A minibinder against a Rap1a/Tai family immunity protein

The binder covered a largely helical face of its target, a Rap1a/Tai family immunity protein from Enterobacterales. Aromatic side chains and small glycine and alanine residues made up much of this surface, with charged residues around the rim. Nothing was measured experimentally; all structures and binding effects are computational predictions.

Target sequence: MKRLIFAVALSVVTFHCSAYDGNDLYTWAKEYKNDSDGRYVQQGFYMGYVTASASYTEIQGRICPPQHTKNEQYFDIVYAYLKDHPATRTDDALIIIEKSLMEVWPCRKP

Starting binder: SKEELIEKILQVFADFLYDYLVKKVGIDPDDTKELIEKVIDAILNSSPKDMFDLIDKLRKDFIKKNKDYKIDPKELKELFSNFVSMIVLILLKQ

Predicted starting complex, target first:
Amino acid sequence: MKRLIFAVALSVVTFHCSAYDGNDLYTWAKEYKNDSDGRYVQQGFYMGYVTASASYTEIQGRICPPQHTKNEQYFDIVYAYLKDHPATRTDDALIIIEKSLMEVWPCRKP
Amino acid sequence: SKEELIEKILQVFADFLYDYLVKKVGIDPDDTKELIEKVIDAILNSSPKDMFDLIDKLRKDFIKKNKDYKIDPKELKELFSNFVSMIVLILLKQ
Repeated sequence: MKRLIFAVALSVVTFHCSAYDGNDLYTWAKEYKNDSDGRYVQQGFYMGYVTASASYTEIQGRICPPQHTKNEQYFDIVYAYLKDHPATRTDDALIIIEKSLMEVWPCRKP
Repeated sequence: SKEELIEKILQVFADFLYDYLVKKVGIDPDDTKELIEKVIDAILNSSPKDMFDLIDKLRKDFIKKNKDYKIDPKELKELFSNFVSMIVLILLKQ
């Protein structure tokens, strides 16, 4: 890989992460939920995007999932939220993921 | 540095994809290297909206060219999911 390609990579990846809204996320979420043949890239992106966003949200202490939570639960929760809240799809994708997970796994004080 | 970590993750992704397609599936090394270069180029140089269509077209054309091989779609989903997860997590921590 050339050094110039690396510099461009950082800029493009940063724009990809911040450029998505709930409409983009819902498009990928439907590919995941339907298990569409030949659409594995979109399914993988959805799964990876939600996994990273959920991990970040949990590290920040904003969600408190039970022990032994499976990744599929994250994917299904986010999908269901997008499906049931069409008016919110213009919001930032990361905010939608956080909201949907906080709704089902709020943190409780001991 | 963030730049160095992203470069390493891209190299790890490329190495995993190569090992899967060449060593596990048995596809021609030169065809596999060409695919990986084009996938990396699509990630680096396409618009956010176009990236998925480009990568999906590259995948479809590659599978069609190599239709006699058994490529497990679950492994491809998991490989791409892991790659995306690592990149997004690095960007969110900054």

The binder had 94 residues and initially met the target through its third and fourth helices. Every substitution was made in the binder, and each trial was compared with the baseline, the best design up to that point.

Trial 1. Proline 48 to glutamate was paired with aspartate 56 to isoleucine. Pro48 had rested against the target's Ala19 and Tyr20, while Asp56 only grazed target Gly38, Arg39, Val41 and Gln42. With these substitutions, the binder was predicted to rank below the baseline. The variant could not be placed reliably on the target. Losing a compact ring at the start of helix 3, or an acid near the target's arginine, could each have been responsible.

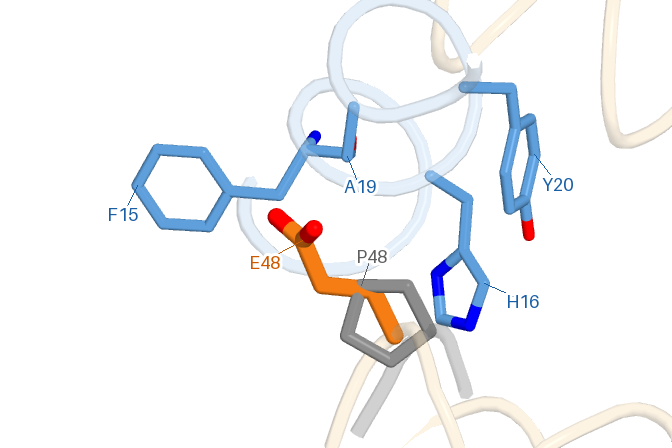
Proline 48 to glutamate, overlaid on the earlier pose near target Ala19 and Tyr20, with the old side chain gray, the new one orange and target residues blue. These views use one predicted model apiece and draw its polar contacts as dashes; the text counts only contacts that most of the models share.

Trial 2. Isoleucine 40 to threonine and isoleucine 43 to valine altered helix 2, where neither original residue touched the target consistently. Predicted recognition of the target was poorer, and no dependable binding arrangement emerged. The contacts did not explain this, although smaller side chains may have loosened the binder's own core.

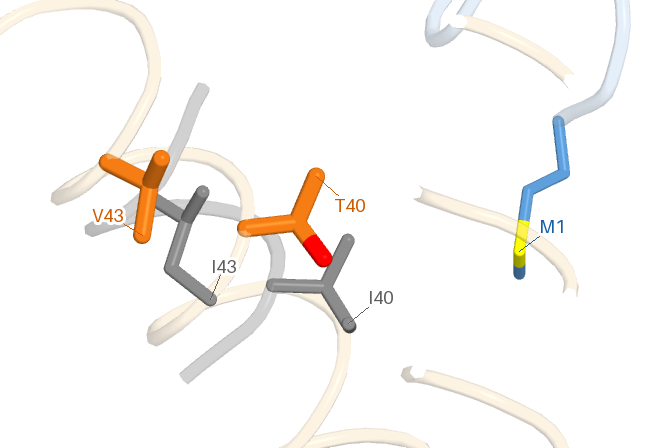
Isoleucine 40 to threonine and isoleucine 43 to valine, with target Met1.

Trial 3. Lysine 49 to aspartate came with aspartate 56 to asparagine. Lys49 had formed a salt bridge with target Asp24, and Asp56 lay at the fringe of the interface. The modelled interaction lost strength against the baseline, and its geometry was uncertain. An acid facing Asp24 would turn attraction into repulsion, but neutralizing Asp56 may also have mattered.

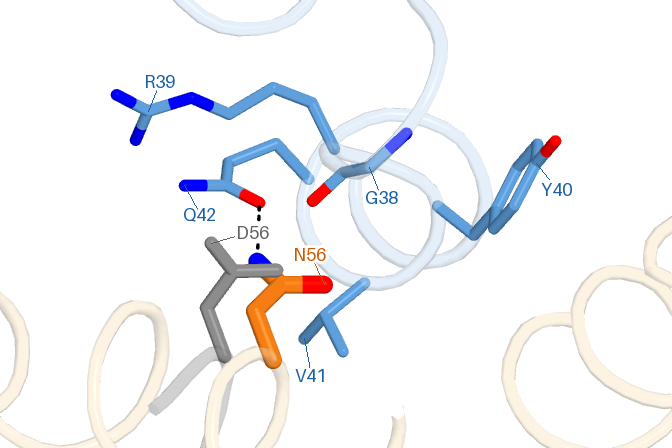
Aspartate 56 to asparagine, beside target Gly38 through Gln42.

Trial 4. Aspartate 56 to alanine was tested alone, removing the carboxylate that had brushed the target around Arg39 and Gln42. The call here was that predicted binding went down. No convincing complex was obtained. Since alanine suits a helix and is unlikely to clash, the acidic group probably contributed more than its faint contacts suggested.

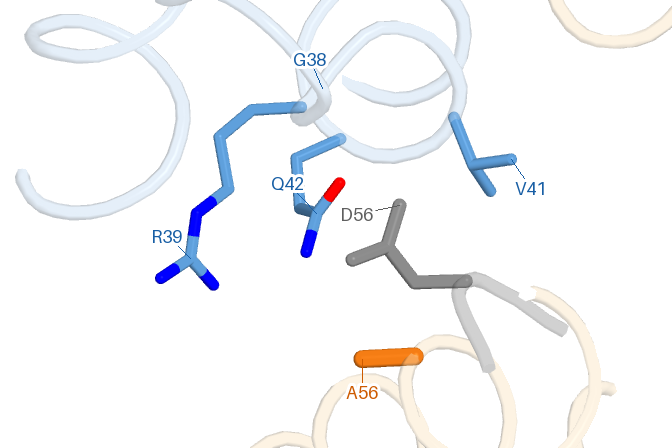
Aspartate 56 to alanine, with target Gly38, Arg39, Val41 and Gln42.

Trial 5. Proline 48 to tyrosine was combined with valine 84 to leucine. The proline had touched target Ala19 and Tyr20, and Val84, in helix 4, had sat against target Phe45 and Gly48. The variant was predicted to bind less well than the baseline, and its position on the target was unresolved. Both side chains grew, so crowding at either site was plausible, especially over a glycine, where helices can approach closely.

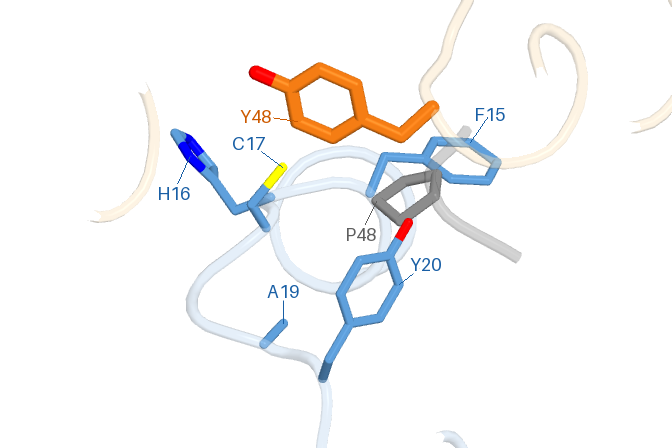
Proline 48 to tyrosine, near target Phe15, His16, Ala19 and Tyr20.

Trial 6. Aspartate 56 to threonine was the only substitution, at the residue that skimmed target Gly38, Arg39, Val41 and Gln42. Recognition was again predicted to be poorer, with no trustworthy placement. A small polar side chain did not stand in for aspartate, suggesting that its charge or particular hydrogen-bonding geometry was needed.

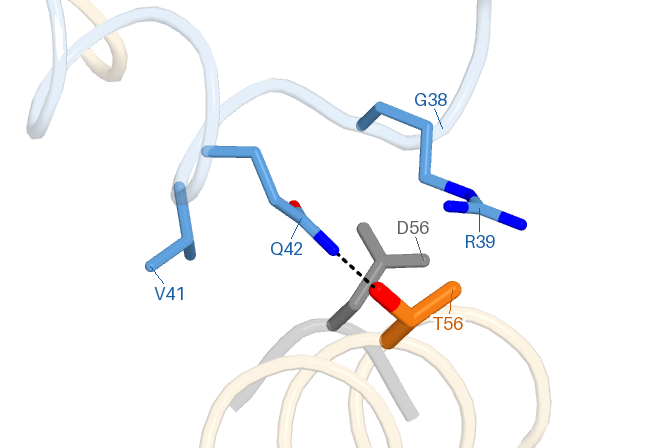
Aspartate 56 to threonine, with target Gly38, Arg39, Val41 and Gln42.

Trial 7. Glutamate 3 to aspartate and isoleucine 6 to asparagine changed two helix 1 residues that had no persistent contact with the target. The computed interaction was weaker than the baseline's and had no well-defined orientation. No lost contact accounted for this. Both new residues favor helices less than the old ones, so the binder's fold may have suffered.

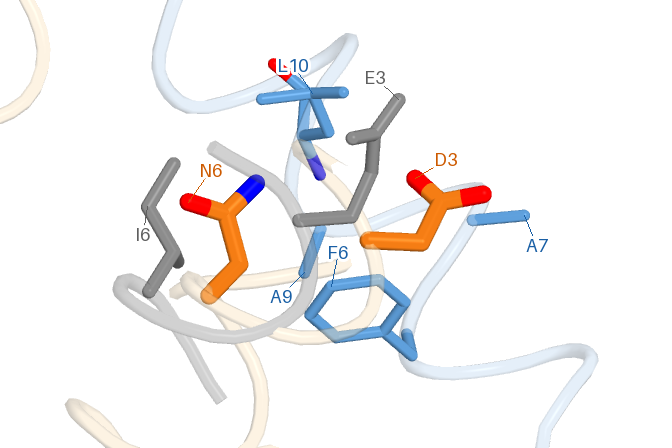
Glutamate 3 to aspartate and isoleucine 6 to asparagine, overlaid on the earlier pose near target Phe6, Ala7, Ala9 and Leu10.

Trial 8. Serine 81 to alanine accompanied serine 85 to isoleucine. Ser81 had touched target Gly44 and hydrogen-bonded to the backbone of target Gly48, which Ser85 also contacted. Predicted binding was down, and the docking was unreliable. Alanine lacks the hydroxyl for that hydrogen bond, which offered one explanation, but the two substitutions could not be judged separately.

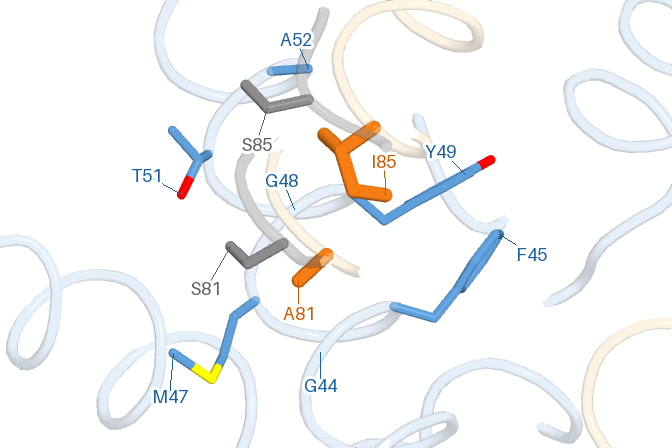
Serine 81 to alanine and serine 85 to isoleucine, overlaid on the earlier pose near target Gly44, Gly48 and Thr51.

Trial 9. Leucine 10 to isoleucine was made with lysine 77 to tyrosine. Leu10 had no regular target partner, whereas Lys77 lay along target Tyr40 and Gln43, hydrogen-bonded to that glutamine and formed a salt bridge with target Asp35. This binder was expected to fall below the baseline, and the model settled on no clear complex. Tyrosine has neither lysine's charge nor its flexibility, making position 77 the likelier, though unproven, cause.

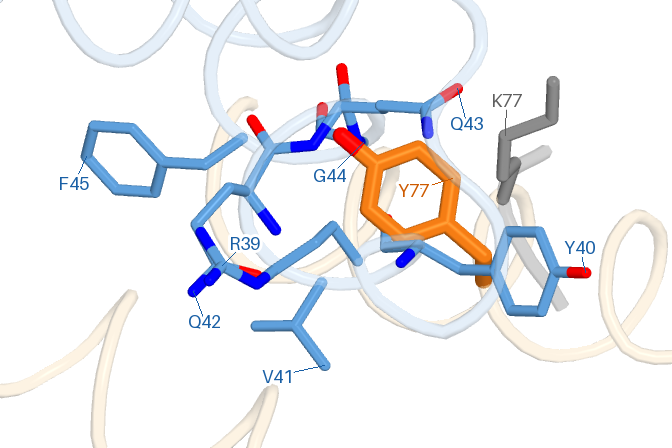
Lysine 77 to tyrosine, overlaid on the earlier pose beside target Tyr40, Gln43 and Gly44.

Trial 10. Leucine 92 to lysine replaced a residue near the end of helix 4 that had leaned on target Tyr56. Modelled recognition of the target was poorer, and the binding mode was left in doubt. This single substitution suggested that the site preferred a nonpolar side chain, perhaps because a charged amine is costly to shield from water.

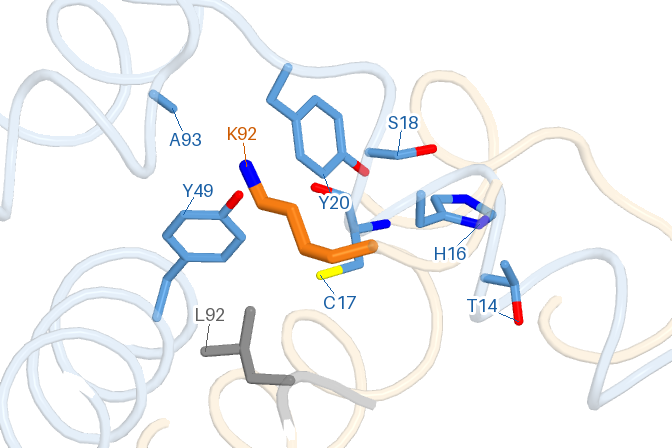
Leucine 92 to lysine, overlaid on the earlier pose near target His16, Cys17, Tyr20 and Tyr49.

Trial 11. Phenylalanine 52 to proline removed an aromatic ring in helix 3 that had contacted target Tyr20, Trp28 and Phe45. The predicted interaction gained greatly in strength, and this variant became the baseline. Pro52 still touched Trp28 and Phe45 but no longer reached Tyr20. The binder's Pro48 gained a backbone hydrogen bond to Tyr20, and its Asp53 gained a salt bridge with target Arg39 and a hydrogen bond to target Gln42. Binder Arg59 stopped pressing against target Gly38, and binder Phe80 lost target Phe45. Proline usually disrupts helices, but near the start of this one it may have been tolerated, its smaller ring letting the helix settle closer to the target.

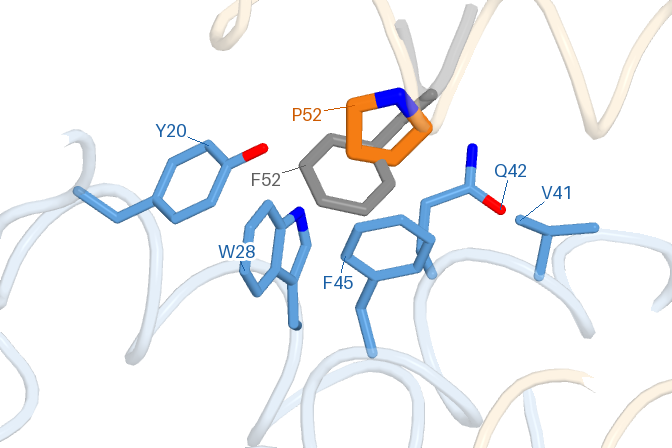
Phenylalanine 52 to proline, with target Tyr20, Trp28, Gln42 and Phe45.

Trial 12. Aspartate 56 to leucine was paired with valine 88 to phenylalanine. In the new baseline, Asp56 sat firmly against target Arg39, Val41 and Gln42 and hydrogen-bonded to the Val41 backbone, while Val88 nestled among target Tyr49, Ala52 and Leu94. The prediction was a steep drop in binding, with no credible docked structure. Leucine's side chain could not hydrogen-bond, and phenylalanine may have overfilled the space that valine had occupied.

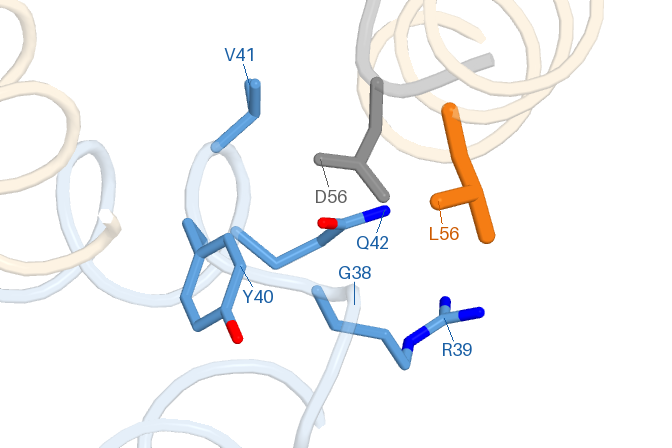
Aspartate 56 to leucine, beside target Gly38 through Gln42.

Trial 13. Glutamine 11 to isoleucine came with lysine 49 to arginine. Gln11 had touched target Arg3, and Lys49 had held its salt bridge with target Asp24. The binder was predicted to rank alongside the baseline, and neither substitution was kept. Arg49 preserved the salt bridge, while Ile11 found no lasting partner. Elsewhere, binder Met51, Pro52 and Leu76 picked up target Phe15, Gln42 and Tyr40, respectively, and binder Glu3 lost target Leu10. Either positive side chain seemed able to serve Asp24.

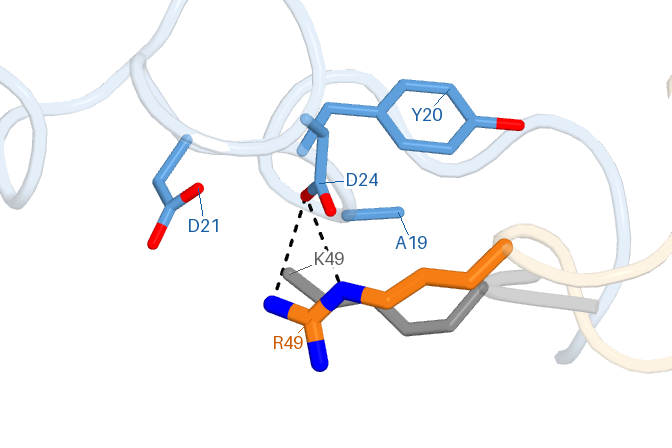
Lysine 49 to arginine, with target Tyr20, Asp21 and Asp24.

Trial 14. Asparagine 45 to phenylalanine was combined with serine 85 to aspartate. Asn45 had made no steady contact, and Ser85 had faced target Gly48. Predicted recognition was far poorer, and the binder could not be positioned with confidence. Burying a carboxylate against a glycine, with no positive partner, would be costly, although the new phenylalanine might have contributed too.

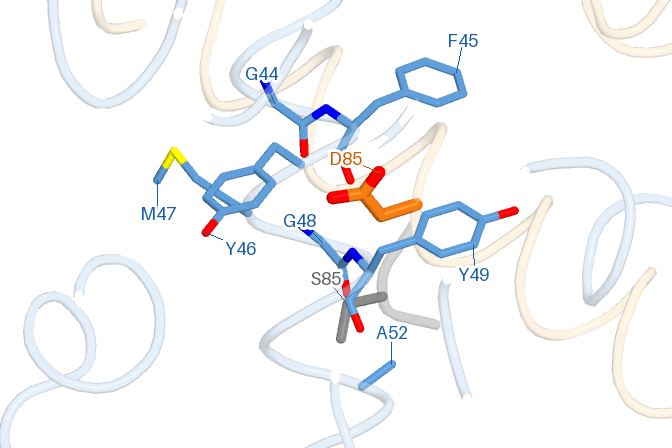
Serine 85 to aspartate, overlaid on the earlier pose near target Gly44, Gly48, Tyr49 and Ala52.

Trial 15. Proline 48 to serine accompanied leucine 89 to phenylalanine. Pro48 had contacted target His16, Ala19 and Tyr20, with a backbone hydrogen bond to the tyrosine, and Leu89 had touched target Ala52. The computed interaction lost strength against the baseline. Ser48 kept both interactions with Tyr20 but lost His16 and Ala19. Phe89 traded Ala52 for target Ser55, Tyr56 and Ile59, and binder Gln11 gained target Ile5. The new contacts evidently did not compensate, perhaps because proline fitted the target's loop better, though the phenylalanine could also have been at fault.

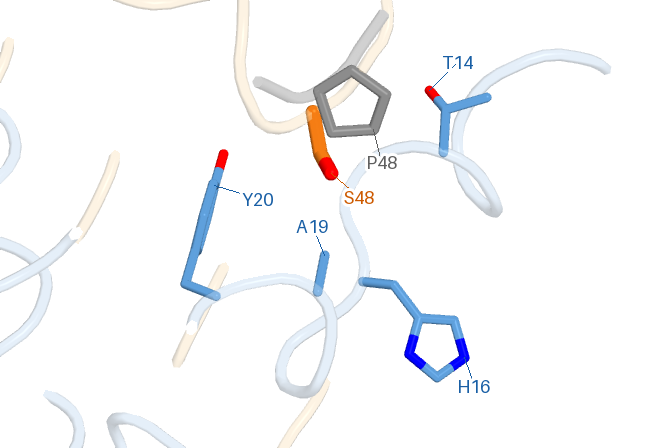
Proline 48 to serine, with target Thr14, His16, Ala19 and Tyr20.

Trial 16. Serine 85 to isoleucine was tried with isoleucine 87 to valine. Ser85 had touched target Gly48, and Ile87 had only just reached target Val13. Predicted binding rose sharply, and both substitutions entered the baseline. Ile85 covered Gly48 and extended to target Thr51, while Val87 met target Phe15. Binder Ile40, Leu44 and Pro48 gained target Leu4, Ser11 and Thr14, respectively. The Asp53 salt bridge with target Arg39 disappeared, as did contacts from binder Glu3 and Glu7 to target Leu10 and Phe6. Better nonpolar packing was a plausible reason, but neither substitution could take sole credit. Unlike in trial 8, Ile85 was now accompanied by Ser81, Pro52 and Val87, so its effect may have depended on context.

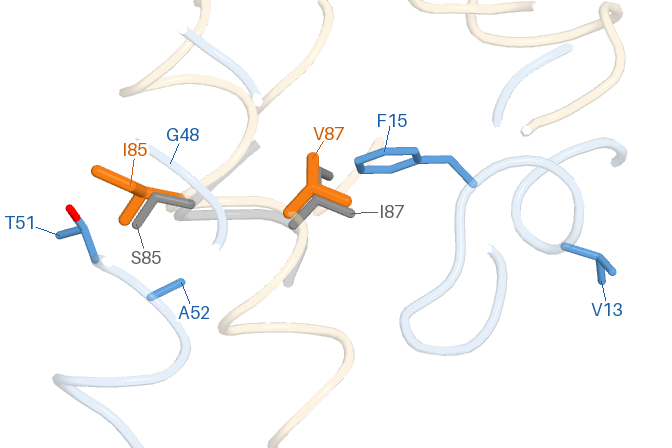
Serine 85 to isoleucine and isoleucine 87 to valine, with target Val13, Phe15, Gly48 and Thr51.

Trial 17. Proline 52 to threonine was paired with aspartate 56 to phenylalanine. Pro52 had rested on target Trp28 and Phe45, and Asp56 had contacted target Arg39, Val41 and Gln42, hydrogen-bonding to the valine's backbone. The variant was predicted to rank far below the baseline, and no reliable complex was found. This agreed with every earlier replacement of Asp56, although losing the proline may have added to the decline.

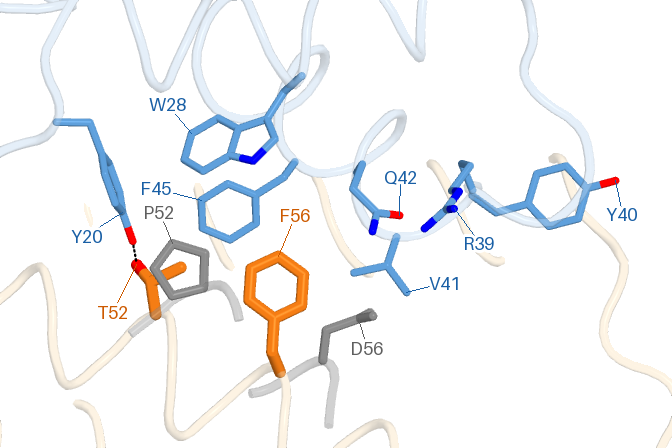
Proline 52 to threonine and aspartate 56 to phenylalanine, with target Trp28, Arg39, Val41, Gln42 and Phe45.

The best design came from trial 16 and carried phenylalanine 52 to proline, serine 85 to isoleucine and isoleucine 87 to valine. It was predicted to bind far better than the starting design, with a confidently modelled interface.

Final binder: SKEELIEKILQVFADFLYDYLVKKVGIDPDDTKELIEKVIDAILNSSPKDMPDLIDKLRKDFIKKNKDYKIDPKELKELFSNFVIMVVLILLKQ

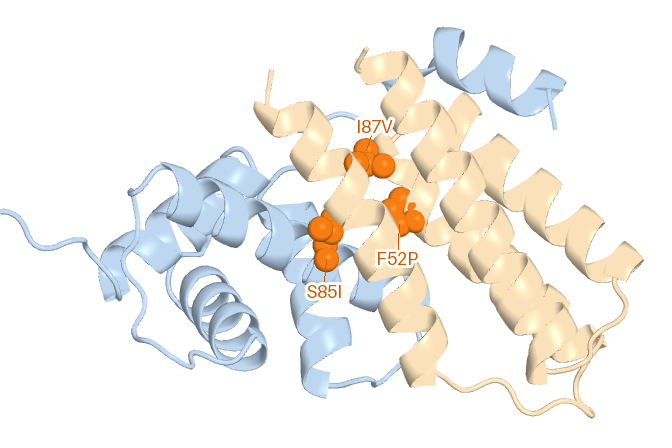
The whole final complex, with the target pale blue, the binder pale orange and the side chains that differ from the start as orange spheres.

On helix 3, the predictions favored compact rings: Pro52 against target Trp28 and Phe45, and Pro48 against the loop carrying target Ala19 and Tyr20. They also favored lysine or arginine at binder position 49, opposite target Asp24, and aspartate at 56, beside target Arg39, Val41 and Gln42. Every variant lacking that aspartate fared worse, including two in which nothing else changed.

On helix 4, the preferred arrangement was mostly aliphatic, with Val84, Ile85 and Val88 covering the target helix from Phe45 to Ala52, Val87 meeting target Phe15, and Leu92 against target Tyr56. Ser81 and Lys77 supplied hydrogen bonds to target Gly48 and Gln43. Of these binder positions, only 92 was tested alone. Helices 1 and 2 also touched the target's amino-terminal segment, but those contacts shifted between variants and were a weaker guide.

The predictions argued most directly against restoring phenylalanine at binder position 52, replacing Asp56 or putting lysine at 92. More tentatively, they disfavored acids at 49 or 85, bulkier residues at 84, 88 or 89, and smaller or more polar replacements for the isoleucines at 6, 40 and 43.